User: Which surface of the bacterial addiction module toxin RelE does this nanobody cover?

Target: MIDMDFKIVYYKDNSGELPVEEFLIRLRRTNNPLAGQAFKGIEKLRNRAYHREPLSKYLEPGLWELRIQAGNNILRVIYTFVKGQVIILLHVFAKKQQKTPVGELEIARKRLRELKEREKL

Starting nanobody: QVQLVESGGGLVQAGGSLRLSCAVSGRTIRNYNMGWFRQAPGKEREFVAGINGYDGSTYVADSAKGRFTISRDNAKNSVYLQMDSLKPEDTALYYCAAERAYGRDGGFLEGYMDYWGQGTQVTVSS

A model of the two together, with the target as the first chain:
């Protein structure tokens, strides 16, 4: 099996908005180097070799974290695996606000719960 | 406005073959991830096969792997599902569905599909 066979999908909320993609597009305008590293990191997730430390971290059942750094700027992207070798990017946040804030994890949990109910996963 | 019209359904004996067609009007299929879903009586609608608009990569559900093939014809703006070695369990209403690709992979999740056809019935007799 080729190691690059996972598909990358952005979380879409019930109103059709794509908050992770919107964040990254906005970041491209305000911090292009960090956005570049984020897109590079996301592309690596297609390869199962990167579903482990140091790029990725297991958080809890259903939630994983992609780690992005460019200089002193740190992003985290919380993601999940679904059937058919699909990764859904659930939430993205900057470390400048809090290193591991409970609120960011709760956003990802809520989005995963919504996806499971909506898509019957 | 995108409209999807399925055709090619019918009655077939087990072990037989059928080819479903999905004609797309309004927009070019190159900009859409296209999928086939099916719903058997009393069951939830499930993914069958999908094709990405950008690179033409295809995906087939485990229940159909090795038996069903999705393809497209950009000139005819159509998507096809070739169904071989049909089983009674394949009996269902088959839907064509589309989501805007925006250069991205399709996950082929029911709630992500922007457009749906009316469906075409496939009945496989034993």
């Amino acid at each position: 099996m080729i190691d690059m066979d996972f598909k990358i999908v952005y979380y879409k909320d019930n109103s059709g908005e794509l908050p992770v993609e919107e964040f990254l597009i906005r970041l491209r305008r305000t911090n292009n180097p960090l956005a570049g590293q984020a897109f590079k990191g996301i592309e690596k997730l297609r390869n199962r070799a990167y579903h482990r430390e140091p790029l990725s971290k297991y958080l809890e059942p259903g939630l994983w974290e992609l780690r992005i750094q460019a200089g002193n700027n740190i992003l985290r992207v919380i993601y999940t695996f679904v059937k058919g070798q699909v990764i859904i990017l659930l939430h993205v946040f900057a470390k400048k606000q809090q290193k591991t804030p409970v609120g960011e994890l709760e956003i990802a949990r809520k989005r995963l719960r919504e996806l499971k109910e909506r898509e019957k996963l | 406005q995108v409209q999807l019209v399925e055709s090619g359904g019918g009655l077939v004996q087990a072990g037989g073959s059928l080819r479903l067609s999905c004609a797309v009007s309004g927009r070019t299929i190159r900009n859409y991830n296209m999928g086939w879903f099916r719903q058997a009586p009393g069951k939830e609608r499930e993914f069958v096969a999908g094709i990405n608009g950008y690179d033409g990569s295809t995906y087939v559900a485990d229940s159909a792997k090795g038996r069903f093939t999705i393809s497209r014809d950009n000139a005819k703006n159509s998507v096809y599902l070739q169904m071989d070695s049909l089983k009674p369990e394949d009996t269902a209403l088959y839907y064509c569905a589309a989501e805007r690709a925006y250069g991205r992979d399709g996950g082929f999740l029911e709630g992500y599909m922007d457009y749906w056809g009316q469906g075409t019935q496939v009945t496989v007799s034993s």

Reply: It covers a strand near RelE's N-terminus and parts of the neighbouring helices, mostly with its CDR3 loop. Binder Arg104 lies against target Tyr10 and pairs with Glu21. Binder Asp105 meets target Lys7, the Ile8 backbone and Arg46. Binder Leu109, Glu110 and Gly111 contact target Glu119, while binder Tyr112 sits against target Val9 and Lys12. Numbering is sequential along each chain and follows no antibody scheme. All structures and outcomes here are computed rather than measured, so they may be mistaken.

User: What does Tyr102Ser do to the nanobody?

Reply: Tyr102Ser gives a better predicted binder and becomes the current lead. Neither residue at this CDR3 position holds a lasting contact with RelE, so the contacts leave the gain unexplained.

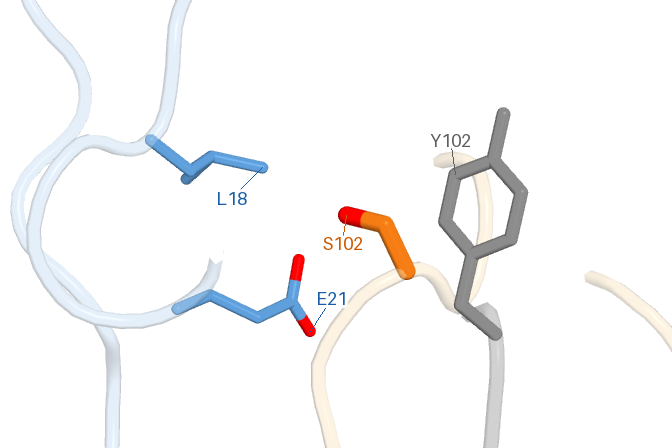
Tyr102Ser near target Leu18 and Glu21, with the old side chain gray, the new one orange and target residues blue. Only one of the repeated predictions is pictured each time, with dashes for its possible hydrogen bonds; only those that persist from model to model count as bonds in the text.

User: What if Asp105Met and Gly106Met are added together?

Reply: The pair is predicted to be very damaging, and the candidate has no reliable placement on RelE. Methionine cannot reproduce the aspartate's salt bridge to target Arg46, and it may crowd the spot where glycine grazes target Lys7 and Val9. Either mutation could be responsible.

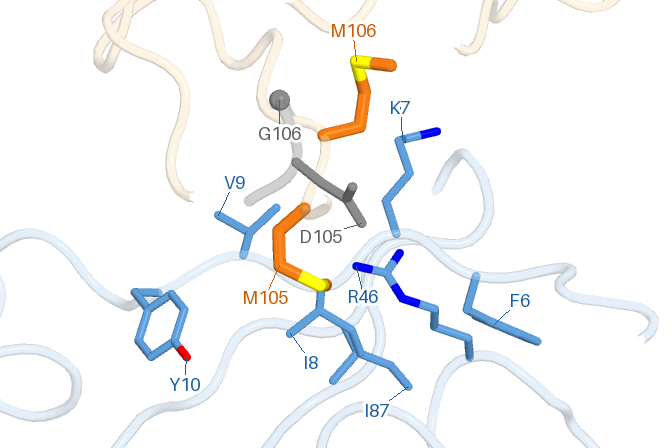
Asp105Met and Gly106Met laid onto the earlier design's pose, near target Lys7, Ile8, Val9 and Arg46.

User: How does Leu109Arg fare?

Reply: Leu109Arg makes a far poorer predicted binder. Leucine rests against target Glu119, so an opposite charge might look attractive, yet no convincing complex emerges. Nearby hydrophobic residues, such as target Ile88, may make this a poor home for a charge.

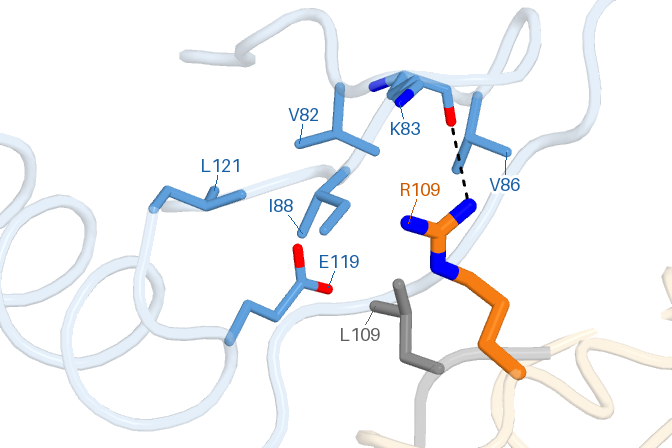
Leu109Arg beside target Val86, Ile88, Glu119 and Leu121.

User: And Arg104Leu?

Reply: The predicted effect of Arg104Leu is positive, and it joins Ser102 in the current lead. Arginine has no stable target contact once Ser102 is present, whereas leucine nestles against target Ile8, Tyr10 and Ile42, a patch that probably prefers a nonpolar partner. Its neighbours also engage: binder Ser102 meets target Tyr10, the Gly103 backbone hydrogen-bonds to target Glu21, and Asp105 pairs backbone to backbone with target Ile8.

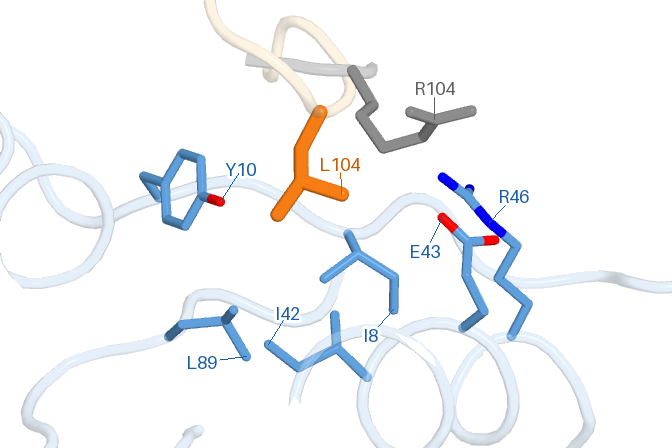
Arg104Leu among target Ile8, Tyr10, Ile42 and Leu89.

User: What happens with Leu109Asn?

Reply: Leu109Asn has a strongly negative predicted effect. With the leucine that leans on target Glu119 replaced, the nanobody's position becomes uncertain. Asparagine is similar in size but polar, which suggests that hydrophobic character matters here.

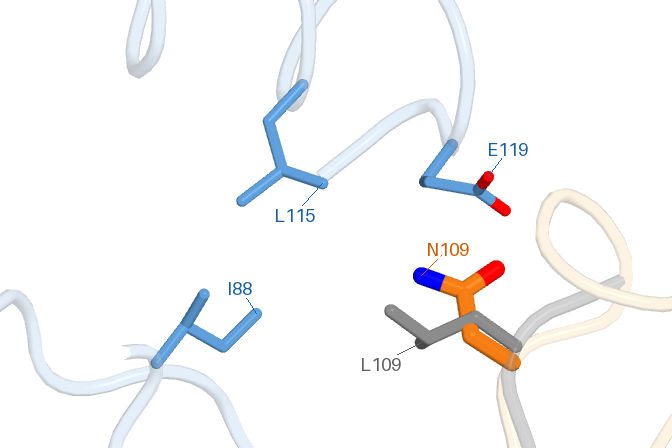
Leu109Asn laid onto the earlier design's pose, near target Ile88, Leu115 and Glu119.

User: What about Gly106Pro with Leu109Phe?

Reply: This combination is predicted to be advantageous, and both mutations enter the current lead. Phenylalanine keeps leucine's contact with target Glu119 and also reaches the hydrophobic Ile88 and Leu121. Where glycine only skims the strand, the proline backbone hydrogen-bonds to target Lys7, and binder Tyr112 now touches target Glu119 as well. The aromatic ring may bury more surface while proline stiffens the loop, but their contributions cannot be separated.

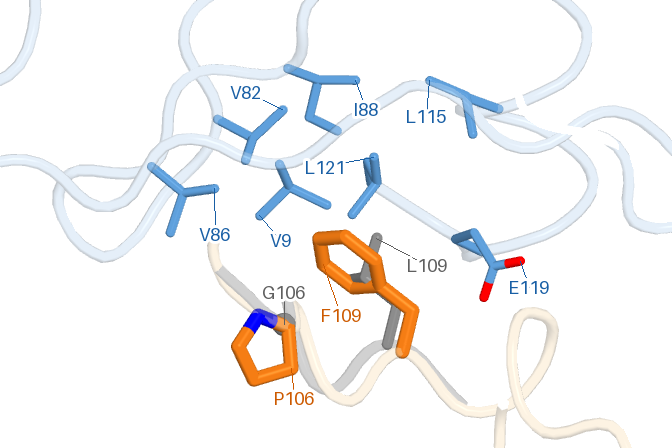
Gly106Pro and Leu109Phe with target Val9, Ile88, Glu119 and Leu121.

User: How does Asp105Tyr compare with that lead?

Reply: The Asp105Tyr candidate is a much poorer predicted binder. Tyrosine keeps the contact with target Lys7 and the backbone pairing with Ile8, but loses the Arg46 salt bridge and the side-chain hydrogen bond to the Ile8 backbone. The surrounding loop seems to loosen, as binder Gly103 and Pro106 lose their hydrogen bonds and Leu104 leaves target Ile42.

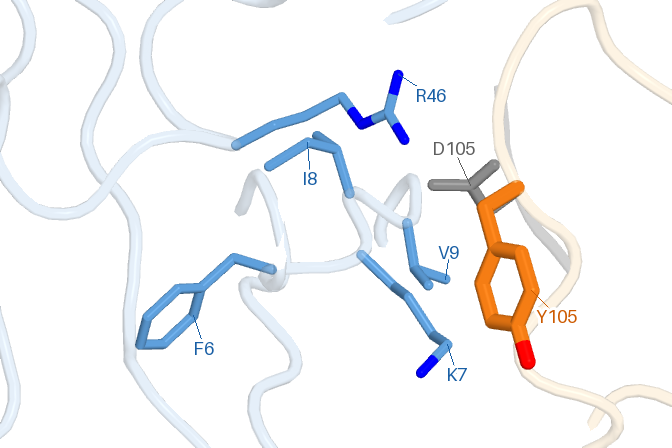
Asp105Tyr next to target Lys7, Ile8 and Arg46.

User: What does Asn31Ser do, over in CDR1?

Reply: Asn31Ser is predicted to be tolerated, with essentially no change, so the current lead keeps asparagine. Neither side chain has a persistent contact with RelE, which fits a position outside the interface.

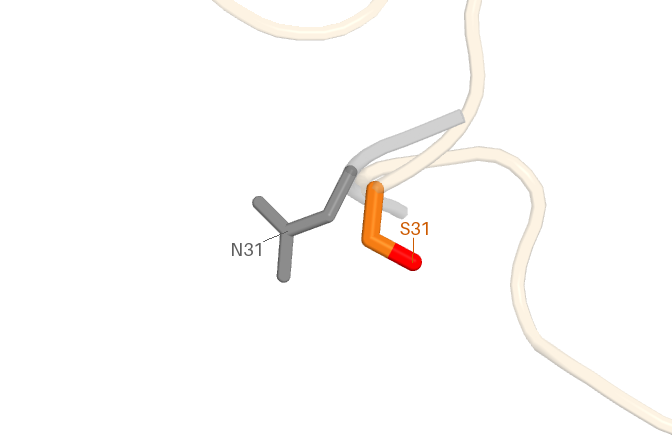
Asn31Ser, with no target residue close enough to be drawn.

User: Back in CDR3, what about Gly107Gln?

Reply: Gly107Gln is predicted to be severely damaging and leaves no dependable bound arrangement. Glycine only brushes target Lys7 and Val9, but light contact need not mean spare room. The loop may also need a backbone shape that glycine adopts most easily.

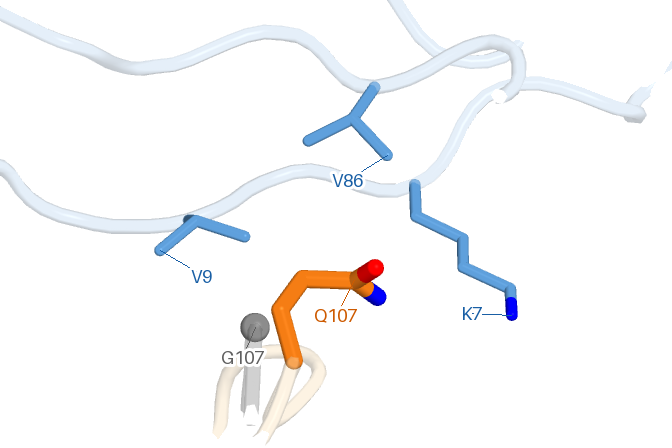
Gly107Gln near target Lys7, Val9 and Val86.

User: And Phe109Val?

Reply: For Phe109Val, the predicted effect is strongly negative. Valine still touches target Glu119 but falls short of Ile88 and Leu121. Although binder Tyr112 gains contact with target Arg118, its hydrogen bond to Tyr10 disappears, as do the links from binder Pro106 to target Lys7 and the packing of binder Asp105 against target Ile8. This site apparently needs reach as well as hydrophobicity.

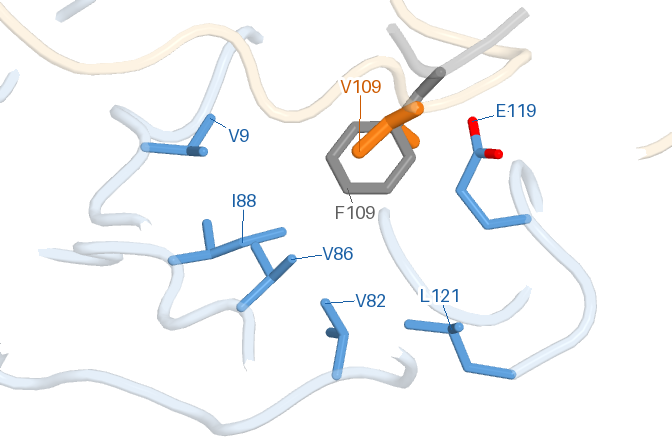
Phe109Val facing target Ile88, Glu119 and Leu121.

User: What comes of combining Leu104Arg and Tyr112Ser?

Reply: Together they yield a far poorer predicted binder, with no trustworthy fit to RelE. Arginine replaces the leucine that covers target Ile8, Tyr10 and Ile42, while serine removes the ring lying against target Val9, Lys12, Leu115 and Glu119. The earlier comparison at position 104 suggests that arginine carries some of the cost, but serine's share is unknown.

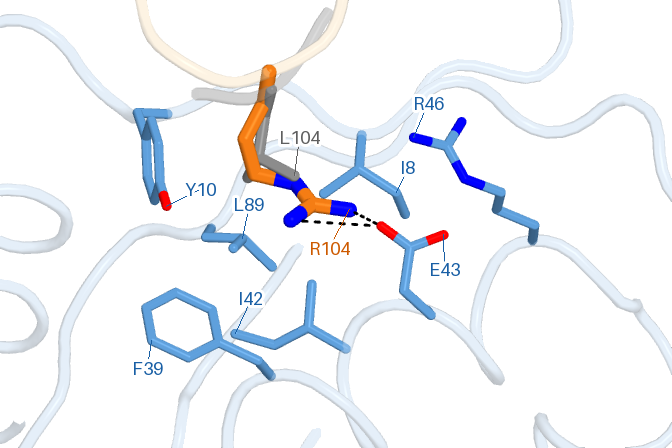
Leu104Arg among target Ile8, Tyr10, Ile42 and Arg46.

User: How about Ser102Asp with Asp114Glu?

Reply: These mutations are predicted to be highly damaging, and the complex is no longer well defined. In the current lead, Ser102 touches target Tyr10 and Asp114 forms a salt bridge with target Lys12. A new negative charge might repel target Glu21, or the longer glutamate might misalign the bridge. This candidate cannot distinguish the two.

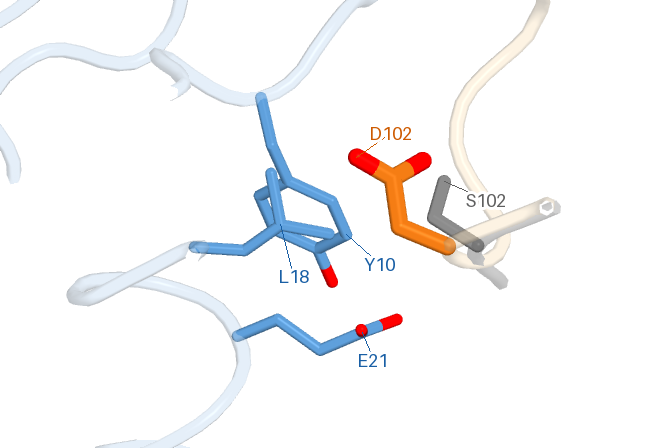
Ser102Asp laid onto the earlier design's pose, near target Tyr10, Leu18 and Glu21.

User: What is the effect of Gly107Asn?

Reply: Gly107Asn has a large negative predicted effect. Asparagine makes fuller contact with target Val9 than glycine does, but binder Asp105 loses its packing against target Ile8, and binder Pro106 its hydrogen bond to target Lys7. As with glutamine, an added side chain seems to disturb the loop.

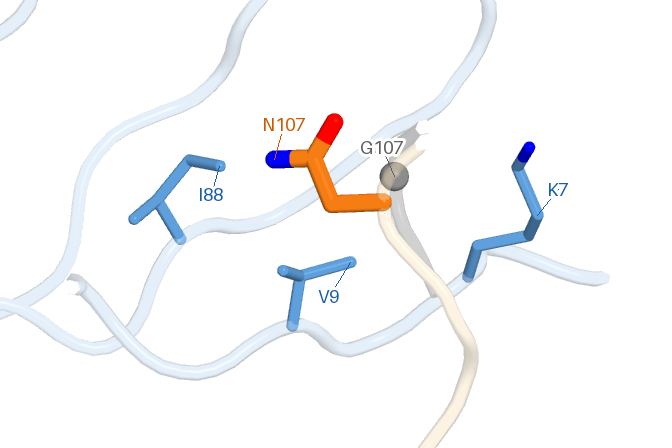
Gly107Asn beside target Lys7, Val9 and Ile88.

User: How does Asp105Trp turn out?

Reply: With Asp105Trp, the nanobody is a much poorer predicted binder. Tryptophan lies against target Lys7 and Arg46 and keeps the backbone pairing with Ile8, but the aspartate's salt bridge and side-chain hydrogen bond are gone. Binder Gly103, Leu104 and Pro106 lose the same contacts as with tyrosine. Bulk seems a poor substitute for a well-placed charge.

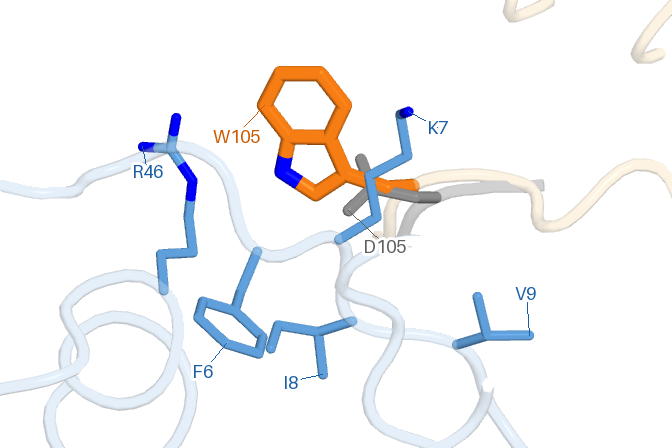
Asp105Trp with target Lys7, Ile8 and Arg46.

User: And Tyr112Trp?

Reply: Tyr112Trp is predicted to be tolerated, about level with the current lead, so tyrosine stays. The larger ring adds contacts with target Tyr11 and Ile88 but gives up tyrosine's side-chain hydrogen bonds to the Tyr10 and Lys12 backbone. The gains and losses may roughly cancel.

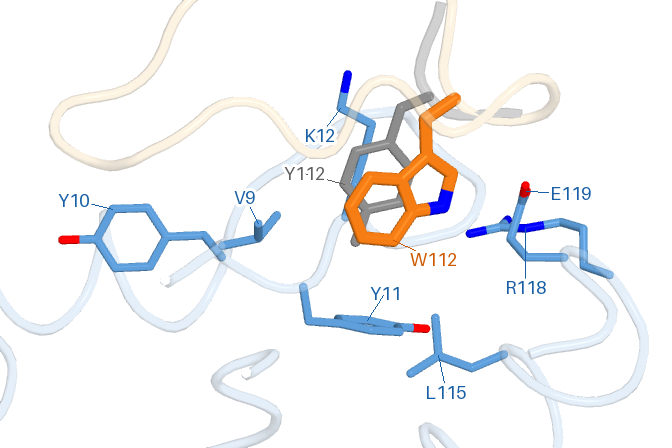
Tyr112Trp amid target Val9, Tyr10, Tyr11, Lys12 and Leu115.

User: What does Gly111His change?

Reply: The predicted effect of Gly111His is neutral, and it is not carried forward. Histidine keeps the backbone hydrogen bond to target Glu119, rests against Arg118 and Glu119, and bonds to the Arg118 backbone. Meanwhile, binder Gly103 loses its bond to target Glu21 and binder Tyr112 slips off Glu119, perhaps offsetting those additions.

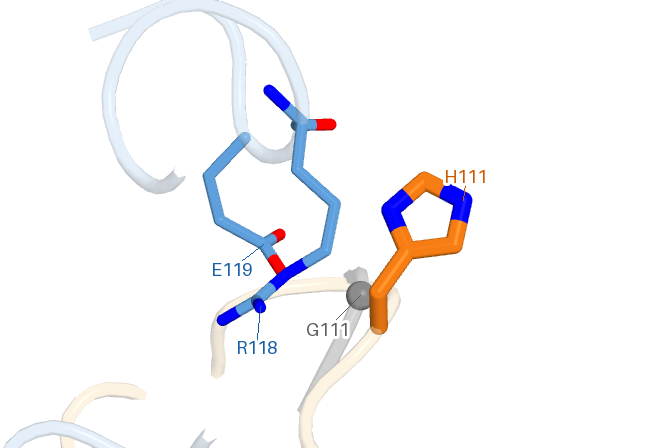
Gly111His alongside target Arg118 and Glu119.

User: Which design comes out best overall?

Reply: The one carrying Tyr102Ser, Arg104Leu, Gly106Pro and Leu109Phe. It is a far better predicted binder than the starting nanobody, and its interface is modelled with confidence.

Final nanobody: QVQLVESGGGLVQAGGSLRLSCAVSGRTIRNYNMGWFRQAPGKEREFVAGINGYDGSTYVADSAKGRFTISRDNAKNSVYLQMDSLKPEDTALYYCAAERASGLDPGFFEGYMDYWGQGTQVTVSS

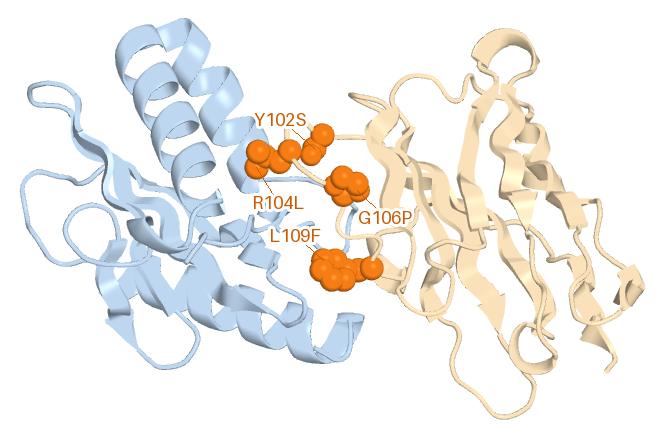
The whole final complex, with RelE pale blue, the nanobody pale orange and the side chains that differ from the start as orange spheres.

User: So what does this target want from a binder?

Reply: The predictions favor a CDR3 that follows the target strand around Lys7 to Tyr10 and covers the hydrophobic patches beside it. Leucine at binder position 104 suits target Ile8, Tyr10 and Ile42. Position 109 calls for a sizeable nonpolar side chain, with phenylalanine reaching target Ile88 and Leu121, though its advantage appears only in combination with Pro106. At position 112, either tyrosine or tryptophan serves.

They also favor Asp105 as a polar anchor to target Arg46 and the Ile8 backbone, glycine at 107, and serine over tyrosine at 102. Around that core, binder Glu99 and Asp114 form salt bridges with target Lys12, and binder Tyr59 in CDR2 rests on target Lys7.

The changes to avoid, by these predictions, are bulky uncharged residues at 105, added side chains at 107, and charged, polar or short residues at 109. A new contact seems to help little when the rest of the loop gives up its own to make room.